Designing an antibody Fv against thioredoxin

How can one binder suit a surface that is both greasy and charged? At this site on thioredoxin, a tryptophan and several aliphatic side chains lie among acidic and polar groups. Covering the former releases water favorably, while covering the latter has a cost unless they find new partners. Every structure and outcome here is computed, not measured.

Target: METQIEHLNVKSIIENNGNVLLDFYAEWCGPCQKLLPTIHKLTDELKDDVLIQKVDVDDYQELAAKYSIRNIPTLIFFKNGKPVDRHTGLITERNLRDKINRLA

Starting antibody: VH: QVQLVESGGGVVQPGGSLRLSCAASGFTSSSNVMHWVRQVPGKGLEWVAIITHDGLLKYYADSVQGRFTISRDNSKKTLFLRMNSLRAEDTAVYYCAKLEGRRIGFAYWGQGTLVTVSS VL: DIQMTQSPSTLSASVGDRVTITCRASQGIKTPVAWYQQKPGKAPKLLIYKASNLQSGVPSRFSGSGSGTEFTLTITSLQPEDFATYYCQQTYDGFTFGQGTKVEIK

Predicted structure:
């Protein structure tokens, strides 16, 4: 049985980590499914450079509203607790790595 | 007790416009993703549109993209579908639909409202 | 886009029969599949969610199974009220319905 994690403390994640990437998605979103392998790969490879956290918009509706999520997938990049970049829609692994490297 | 009631259907000419309403009751307004689904009489079901609780995230079927607008008024617990540039193929019974909590699948449906597009 | 193909399109059966309806996805989707029953003049009724979970209030003679590309709905002792049209739906990429299977009296 797959373990369901429904108690994310996103505020704490953003505030207590230097570089954070929030990936807003939904389980019904086809483009989000296409991006998932890239997100999983970079989560493992770049764990020392950025904390990548997936946020299900159906589970965290108030958080999605706070960041005015109008399209998914949406990636929001945080540096030291502050949002510094945003990307909406599909993104290639190369371009995503470039955006993460710019947080340095 | 959840209840969904559609209204606003009728007969319109091709190129015309119509606004459907769905009155929702019996659940809290929070966490309330809503959908429109249509069915040509005697035919299968076709999903039309989704709107999230805050009204900001909206998606449409390709067949209606650019012509239909989904919206909601949470203070009145009402969902809307504004249909512009109507075509004969938009003739259908229109249902509003809702999930139960976070379960996939539409657990709640209205009884539907008929839209007929004919000259 | 993900196509959902149901088979058979029409099924004739008698009360007490076991019937099986199949829905095939055009590509691999995990388990986000729902099944609905629709009687003439009425809205669809949810029977099964997430491929195999029975919706509250649905009789236990209904069951669902499958993952990936092939999904089935089984009715283990068809009752008079079960003569209806049945639809599958995927929610992995969008919200696509199958074309329906009409279960008729033999």
């Amino acid at each position: 049985m797959e373990t369901q994690i429904e108690h994310l403390n996103v505020k704490s994640i953003i505030e207590n980590n230097g570089n954070v990437l929030l990936d807003f998605y939904a389980e019904w979103c086809g483009p989000c499914q296409k991006l998932l392998p890239t997100i999983h790969k970079l989560t493992d490879e770049l764990k020392d450079d950025v904390l990548i956290q997936k946020v299900d918009v159906d589970d965290y509706q108030e958080l999605a509203a706070k960041y005015s999520i109008r399209n998914i997938p949406t990636l929001i990049f945080f540096k030291n607790g502050k949002p510094v970049d945003r990307h909406t829609g599909l993104i290639t692994e190369r371009n995503l790595r470039d955006k993460i490297n710019r947080l340095a | 007790q959840v209840q969904l009631v559609e209204s606003g259907g009728g007969v319109v000419q091709p190129g015309g416009s119509l606004r459907l309403s769905c009155a929702a009751s019996g659940f809290t307004s929070s966490s309330n993703v809503m959908h429109w689904v249509r069915q040509v009489p005697g035919k299968g079901l076709e999903w039309v549109a989704i709107i999230t609780h805050d009204g900001l995230l909206k998606y449409y079927a390709d067949s209606v993209q650019g012509r239909f607008t989904i919206s909601r008024d949470n203070s009145k617990k009402t969902l809307f579908l504004r249909m512009n540039s109507l075509r004969a193929e938009d003739t259908a019974v229109y249902y509003c639909a809702k999930l139960e909590g976070r379960r996939i699948g539409f657990a709640y449906w209205g009884q539907g409202t008929l839209v007929t597009v004919s000259s | 886009d993900i196509q959902m193909t149901q088979s058979p399109s029409t099924l004739s059966a008698s009360v007490g029969d076991r019937v099986t309806i199949t829905c095939r996805a055009s590509q691999g989707i995990k388990t986000p599949v729902a099944w609905y029953q629709q009687k003439p003049g009425k809205a669809p009724k949810l029977l099964i969610y997430k491929a195999s979970n029975l919706q509250s209030g649905v009789p236990s003679r209904f069951s669902g199974s499958g993952s990936g590309t092939e999904f089935t709905l089984t009715i283990t002792s068809l009752q008079p009220e079960d003569f209806a049209t049945y639809y599958c739906q995927q929610t992995y990429d969008g919200f696509t319905f199958g074309q329906g299977t009409k279960v008729e009296i033999k």

Antibody residues carry HC for the heavy chain or LC for the light chain, and residues without either belong to the target. Numbering runs sequentially along each chain.

1. The first candidate is HC H53Y + LC G94L. HC H53 rests against Q61, and LC G94 shares a backbone hydrogen bond with W28. Does predicted binding get worse or better? Much better, and both changes are carried forward. LC L94 keeps the hydrogen bond and adds a side chain against W28, HC Y53 only grazes Q61, and HC I104 now meets E27. Covering more of the tryptophan is a plausible reason for the gain, but the changes come together, so neither can take the credit alone.

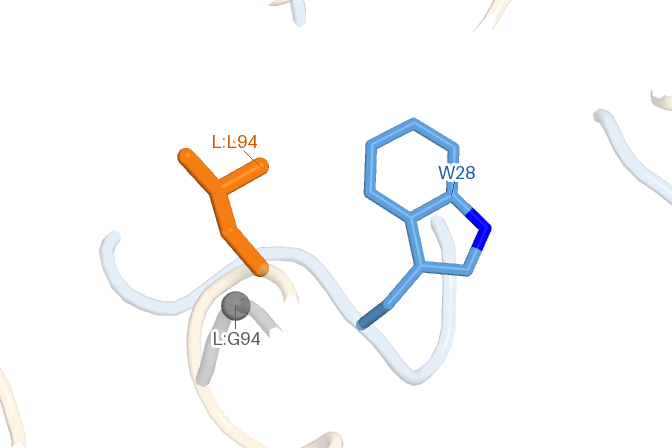
LC G94L beside target W28, with the old side chain in gray, the new one in orange and the target in blue. In every panel, a dashed line is a polar contact in that particular model; the discussion ignores those that don't recur across predictions.

2. HC I50P replaces an isoleucine in CDR-H2 that lies against W28. Would this candidate be preferred over the best design so far? No, it is predicted to bind far less well. No reliable placement on the target emerges, so its contacts are unknown. Proline restricts the backbone and lacks an amide hydrogen, so it may distort the antibody as well as taking cover away from W28.

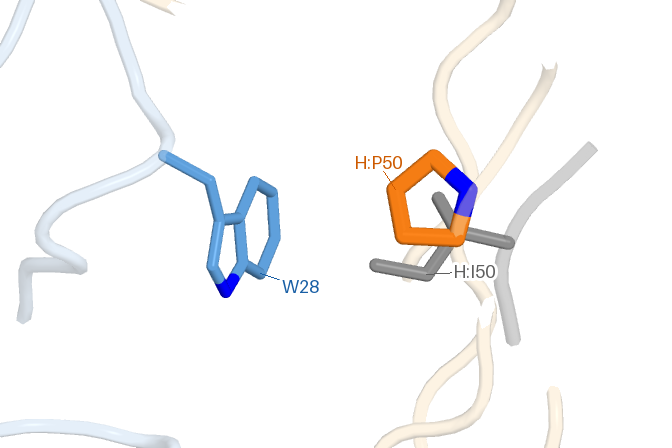
HC I50P, shown with target W28.

3. HC I50V shortens the same W28-facing isoleucine by one carbon. Will it let the antibody engage the target more strongly? No, less strongly, according to the prediction. Valine makes no consistent contact with the target. Since it keeps the branched, hydrophobic character of isoleucine, the likely problem is that it cannot reach the tryptophan.

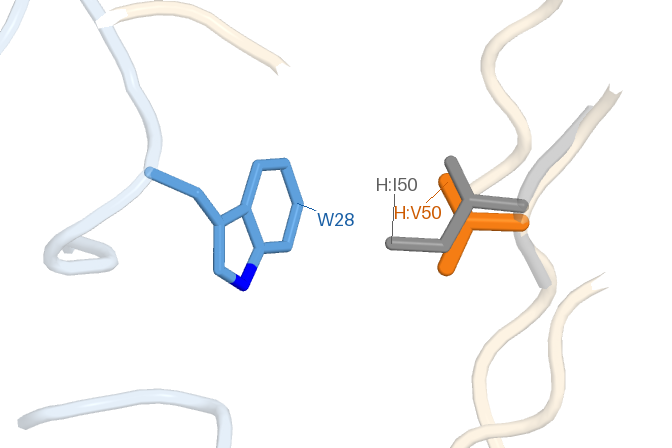
HC I50V, shown with target W28.

4. LC F95L puts leucine in place of a CDR-L3 phenylalanine that also leans on W28. Is this candidate expected to bind less well than the best design so far? Yes, far less well. The complex is too uncertain for new contacts to be read. Leucine is still hydrophobic, which suggests that the size or flat aromatic face of phenylalanine matters beside the tryptophan.

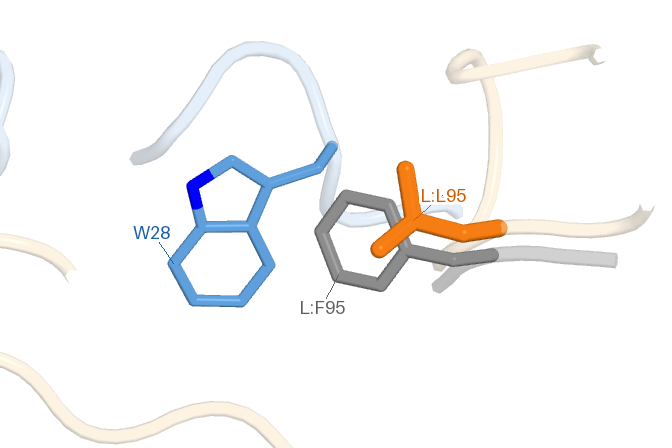
LC F95L, shown with target W28.

5. HC V33I lengthens a CDR-H1 valine that only brushes D58 and Q61. Does the candidate bind more tightly than the best design so far? No, predicted binding is essentially unchanged, and valine stays. Isoleucine does settle against D58, but a hydrocarbon cannot hydrogen-bond to a carboxylate, so the closer contact probably brings little.

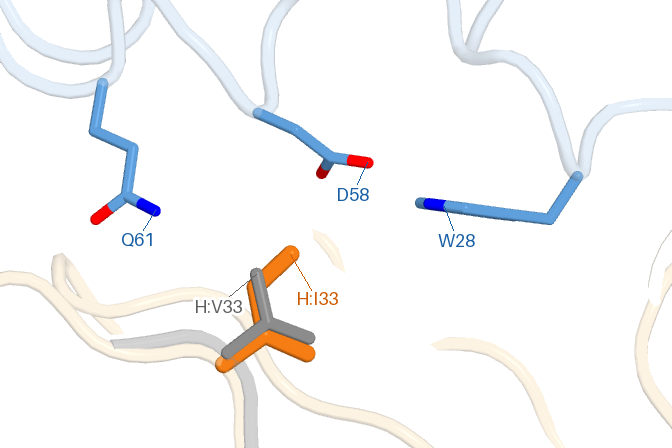
HC V33I with target W28, D58 and Q61.

6. LC L94I swaps in an isomer of the leucine that meets W28 through both its side chain and a backbone hydrogen bond. Is binding expected to get worse or better? Worse. Isoleucine keeps both interactions, although HC I104 loses touch with E27. The local contacts do not explain the drop; branching nearer the backbone may subtly shift how the loops sit.

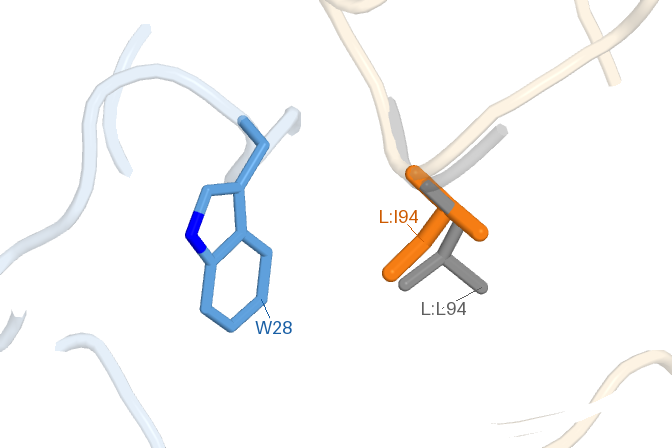
LC L94I beside target W28.

7. HC D54V removes the charge of a CDR-H2 aspartate that sits against A65. Would it be preferred over the best design so far? No, neither is predicted to bind better, so aspartate stays. Valine touches Q61 as well as A65, the backbone of HC Y53 hydrogen-bonds to Q61, and HC L57 trades W28 for V57. These rearrangements apparently add up to no net benefit.

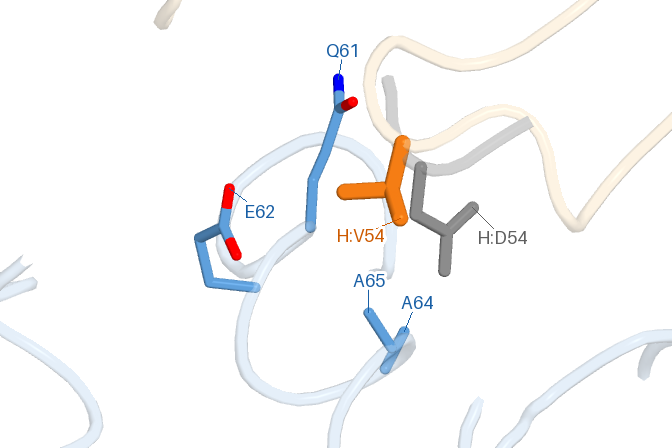
HC D54V with target Q61, E62, A64 and A65.

8. HC V33H brings a polar ring to the position where valine skims D58 and Q61. Will the antibody engage the target more strongly? No, the modelled binding is weaker. Histidine does form a hydrogen bond with D58, so the contacts alone do not account for the loss. Its bulky ring may cost more to fit and bury than the bond repays.

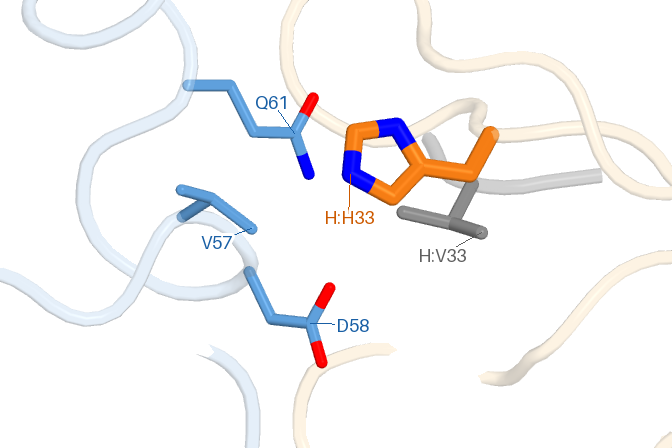
HC V33H with target V57, D58 and Q61.

9. LC Y92P replaces a CDR-L3 tyrosine that lies against Q33. Does this candidate bind less well than the best design so far? Yes, by a wide predicted margin. It has no dependable bound arrangement. Besides removing the ring, proline may bend the loop that presents LC L94 and LC F95 to W28, and these effects cannot be separated here.

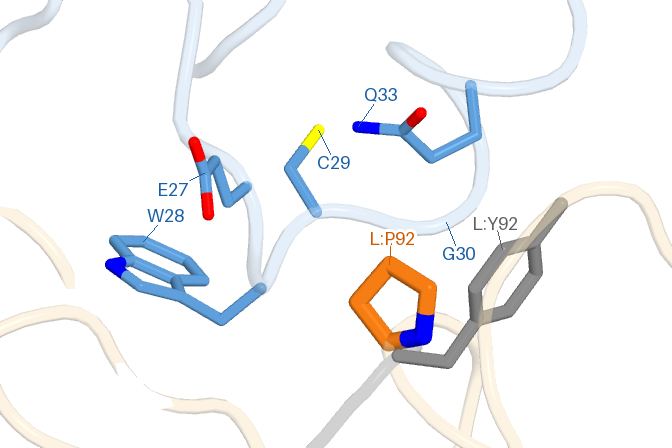
LC Y92P with target E27, W28, C29, G30 and Q33.

10. HC R102Y substitutes tyrosine for a CDR-H3 arginine that presses against D59 and forms a salt bridge with it. Does the candidate bind more tightly than the best design so far? No, computed binding is far weaker. The antibody cannot be placed on the target with any certainty. A rigid, neutral ring is probably a poor substitute for a flexible, positive side chain facing an acidic patch.

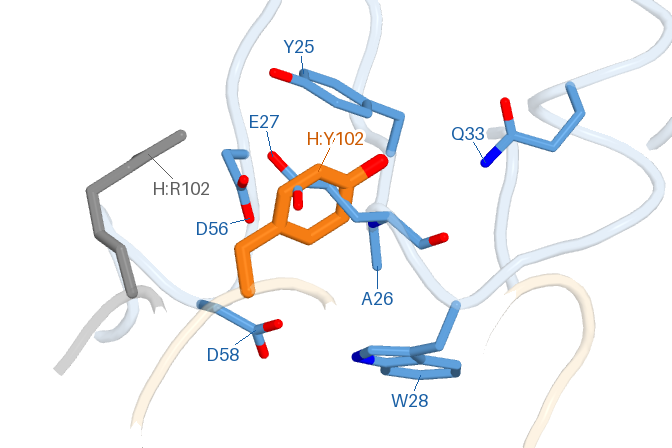
HC R102Y, laid onto the earlier design's pose, with target residues including E27, W28, D56 and D58.

11. HC L57F enlarges a CDR-H2 leucine nestled among W28, R70, N71 and I72. Does predicted binding get worse or better? Much worse. No trustworthy complex is available to show why, but leucine already has close neighbors, and the wider, stiffer phenyl ring may not fit between them.

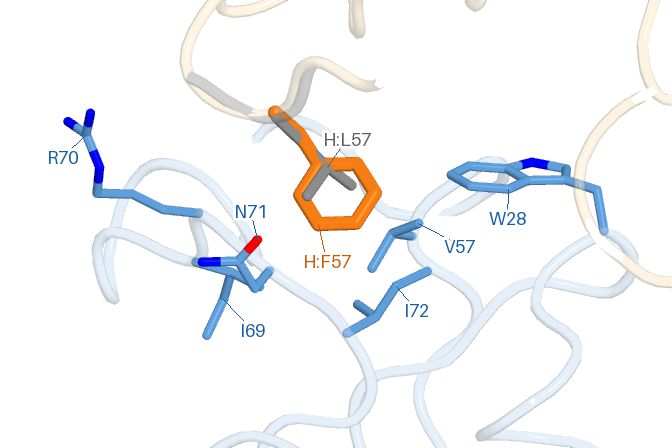
HC L57F with target W28, V57, I69, R70, N71 and I72.

12. HC V33N puts a small amide where valine makes only glancing contact with D58 and Q61. Would this candidate be preferred over the best design so far? Yes, it is predicted to bind better, and the change is kept. Asparagine hydrogen-bonds to D58. Meanwhile HC L57 leaves W28 and gains V57 and I69, and HC I104 parts from E27. Compared with isoleucine and histidine, asparagine seems to suit this position by being both polar and compact.

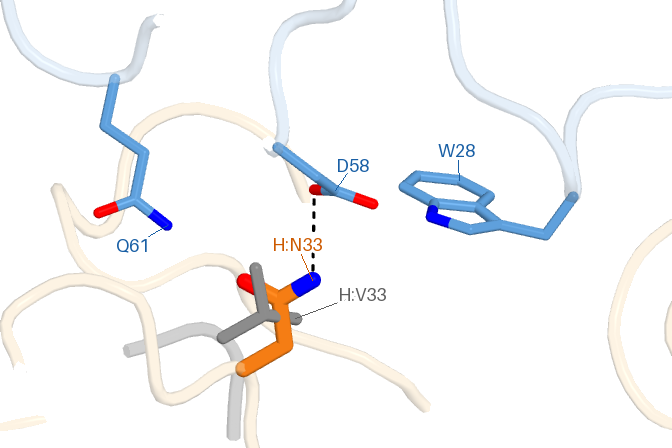
HC V33N with target W28, D58 and Q61.

13. HC S31K places a long, positive side chain in CDR-H1, where serine now scarcely reaches Q61. Will it make the antibody engage more strongly? No, it is expected to engage less strongly. The lysine's backbone hydrogen-bonds to Q61 and HC Y53 bonds to the backbone of V57, while HC L57 loses its contact with V57. Lysine finds no salt bridge that might repay confining it, but these mixed shifts give no clear explanation.

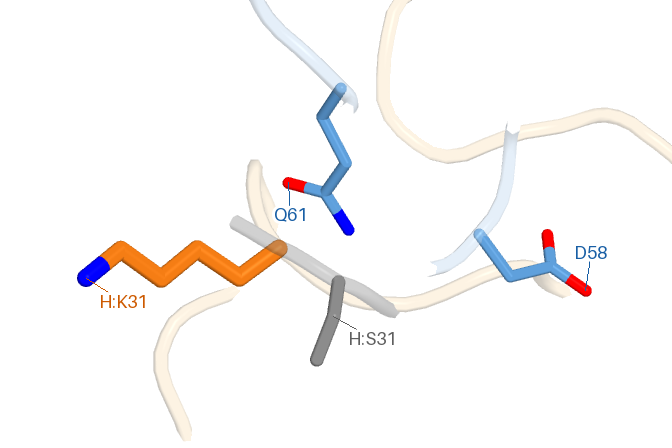
HC S31K with target D58 and Q61.

14. HC L57G deletes the side chain that now lies against V57, I69, R70, N71 and I72. Is the candidate predicted to bind less well than the best design so far? Yes, much less well. Glycine keeps only a faint touch on R70. HC L56 also loses S68, and HC Y59 loses its hydrogen bond to N71 and its packing against I72. The leucine appears to fill a hollow and steady its neighbors too.

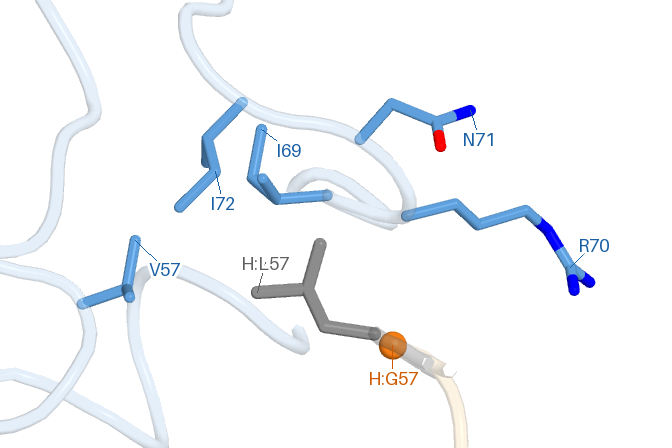
HC L57G with target V57, I69, R70, N71 and I72.

15. HC Y59N + HC G101K alters CDR-H2 and CDR-H3 together. HC Y59 rests on W28 and I72 and hydrogen-bonds to N71 and the backbone of I72, whereas HC G101 has no lasting target contact. Does this candidate bind more tightly than the best design so far? No, modelled binding is much weaker. HC N59 merely grazes W28 and HC K101 finds no steady partner, although HC Y53 gains hydrogen bonds to the backbones of Q61 and E62. Losing the tyrosine's contacts is a plausible cause, but the lysine's share is unknown.

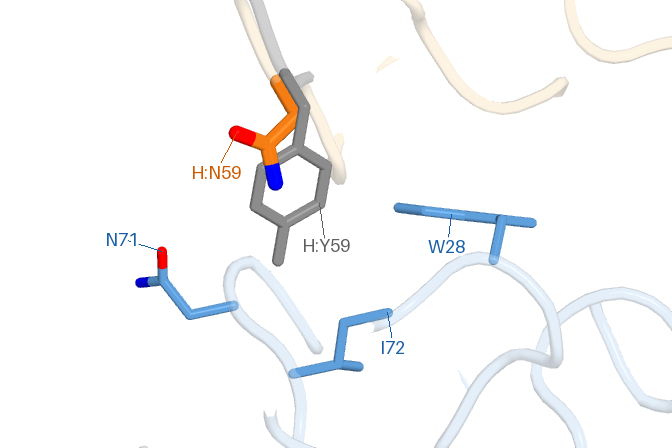
HC Y59N with target W28, N71 and I72.

16. HC D54Y exchanges the aspartate beside A65 for a large aromatic residue. Is binding expected to get worse or better? Better, and this change is carried forward. Tyrosine spreads across Q61, E62 and A65 on a target helix. HC N33 and the backbone of HC Y53 gain hydrogen bonds to Q61, and HC L56 meets A65. Valine also removed the charge, on an earlier design, without a gain, so the ring's broader coverage is the likelier reason.

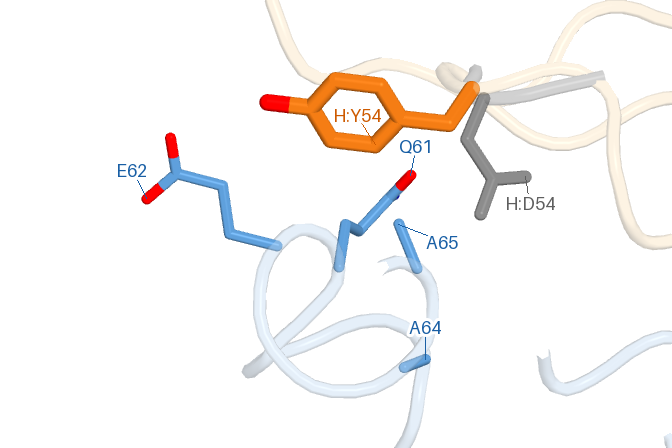
HC D54Y with target Q61, E62, A64 and A65.

17. HC R102K substitutes lysine for the arginine, which now forms salt bridges with E27, D56 and D59. Would it be preferred over the best design so far? No, the two are predicted to bind about equally, and arginine stays. Lysine only just reaches D59, so the contacts would suggest a loss that does not appear. Taken with the tyrosine result, this hints that a flexible positive charge near the acids matters more than particular salt bridges.

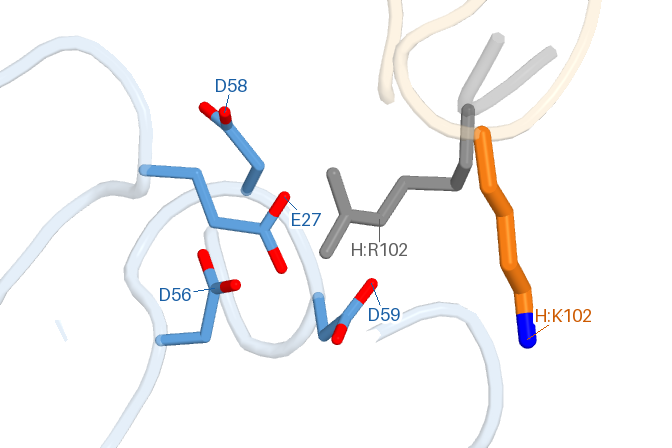
HC R102K with target E27, D56, D58 and D59.

The best design overall is candidate 16, which carries HC V33N + HC H53Y + HC D54Y + LC G94L. It is predicted to bind far better than the starting antibody, and its interface is modelled with confidence.

Final antibody: VH: QVQLVESGGGVVQPGGSLRLSCAASGFTSSSNNMHWVRQVPGKGLEWVAIITYYGLLKYYADSVQGRFTISRDNSKKTLFLRMNSLRAEDTAVYYCAKLEGRRIGFAYWGQGTLVTVSS VL: DIQMTQSPSTLSASVGDRVTITCRASQGIKTPVAWYQQKPGKAPKLLIYKASNLQSGVPSRFSGSGSGTEFTLTITSLQPEDFATYYCQQTYDLFTFGQGTKVEIK

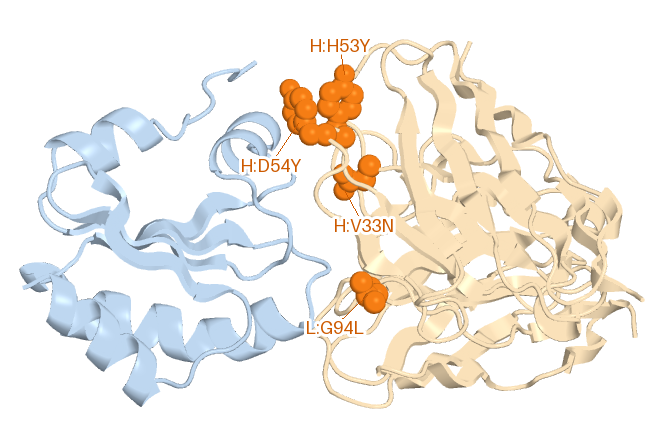
The whole final complex, with thioredoxin in pale blue, the antibody in pale orange and the side chains that differ from the start as orange spheres.

What does this target want from a binder? The predictions favor a closely fitted hydrophobic surround for W28, with isoleucine at HC 50, leucine at LC 94 and phenylalanine at LC 95. Along the target loop from I69 to I72, they favor the medium-sized leucine at HC 57 and probably tyrosine at HC 59, which offers both packing and hydrogen bonds. The tyrosines at HC 53 and HC 59 are tested only in paired changes, so their separate worth remains open.

On the polar side, the predictions favor a compact hydrogen-bonding residue at HC 33 for D58 and Q61, a broad aromatic at HC 54 across the helix, and arginine or lysine at HC 102 near the acids. They argue against proline at HC 50 or LC 92, histidine at HC 33, lysine at HC 31 and tyrosine at HC 102. They also discourage enlarging or deleting the side chain at HC 57 and trimming those around W28. An added contact is not enough on its own, since several candidates gain one with no improvement in predicted binding.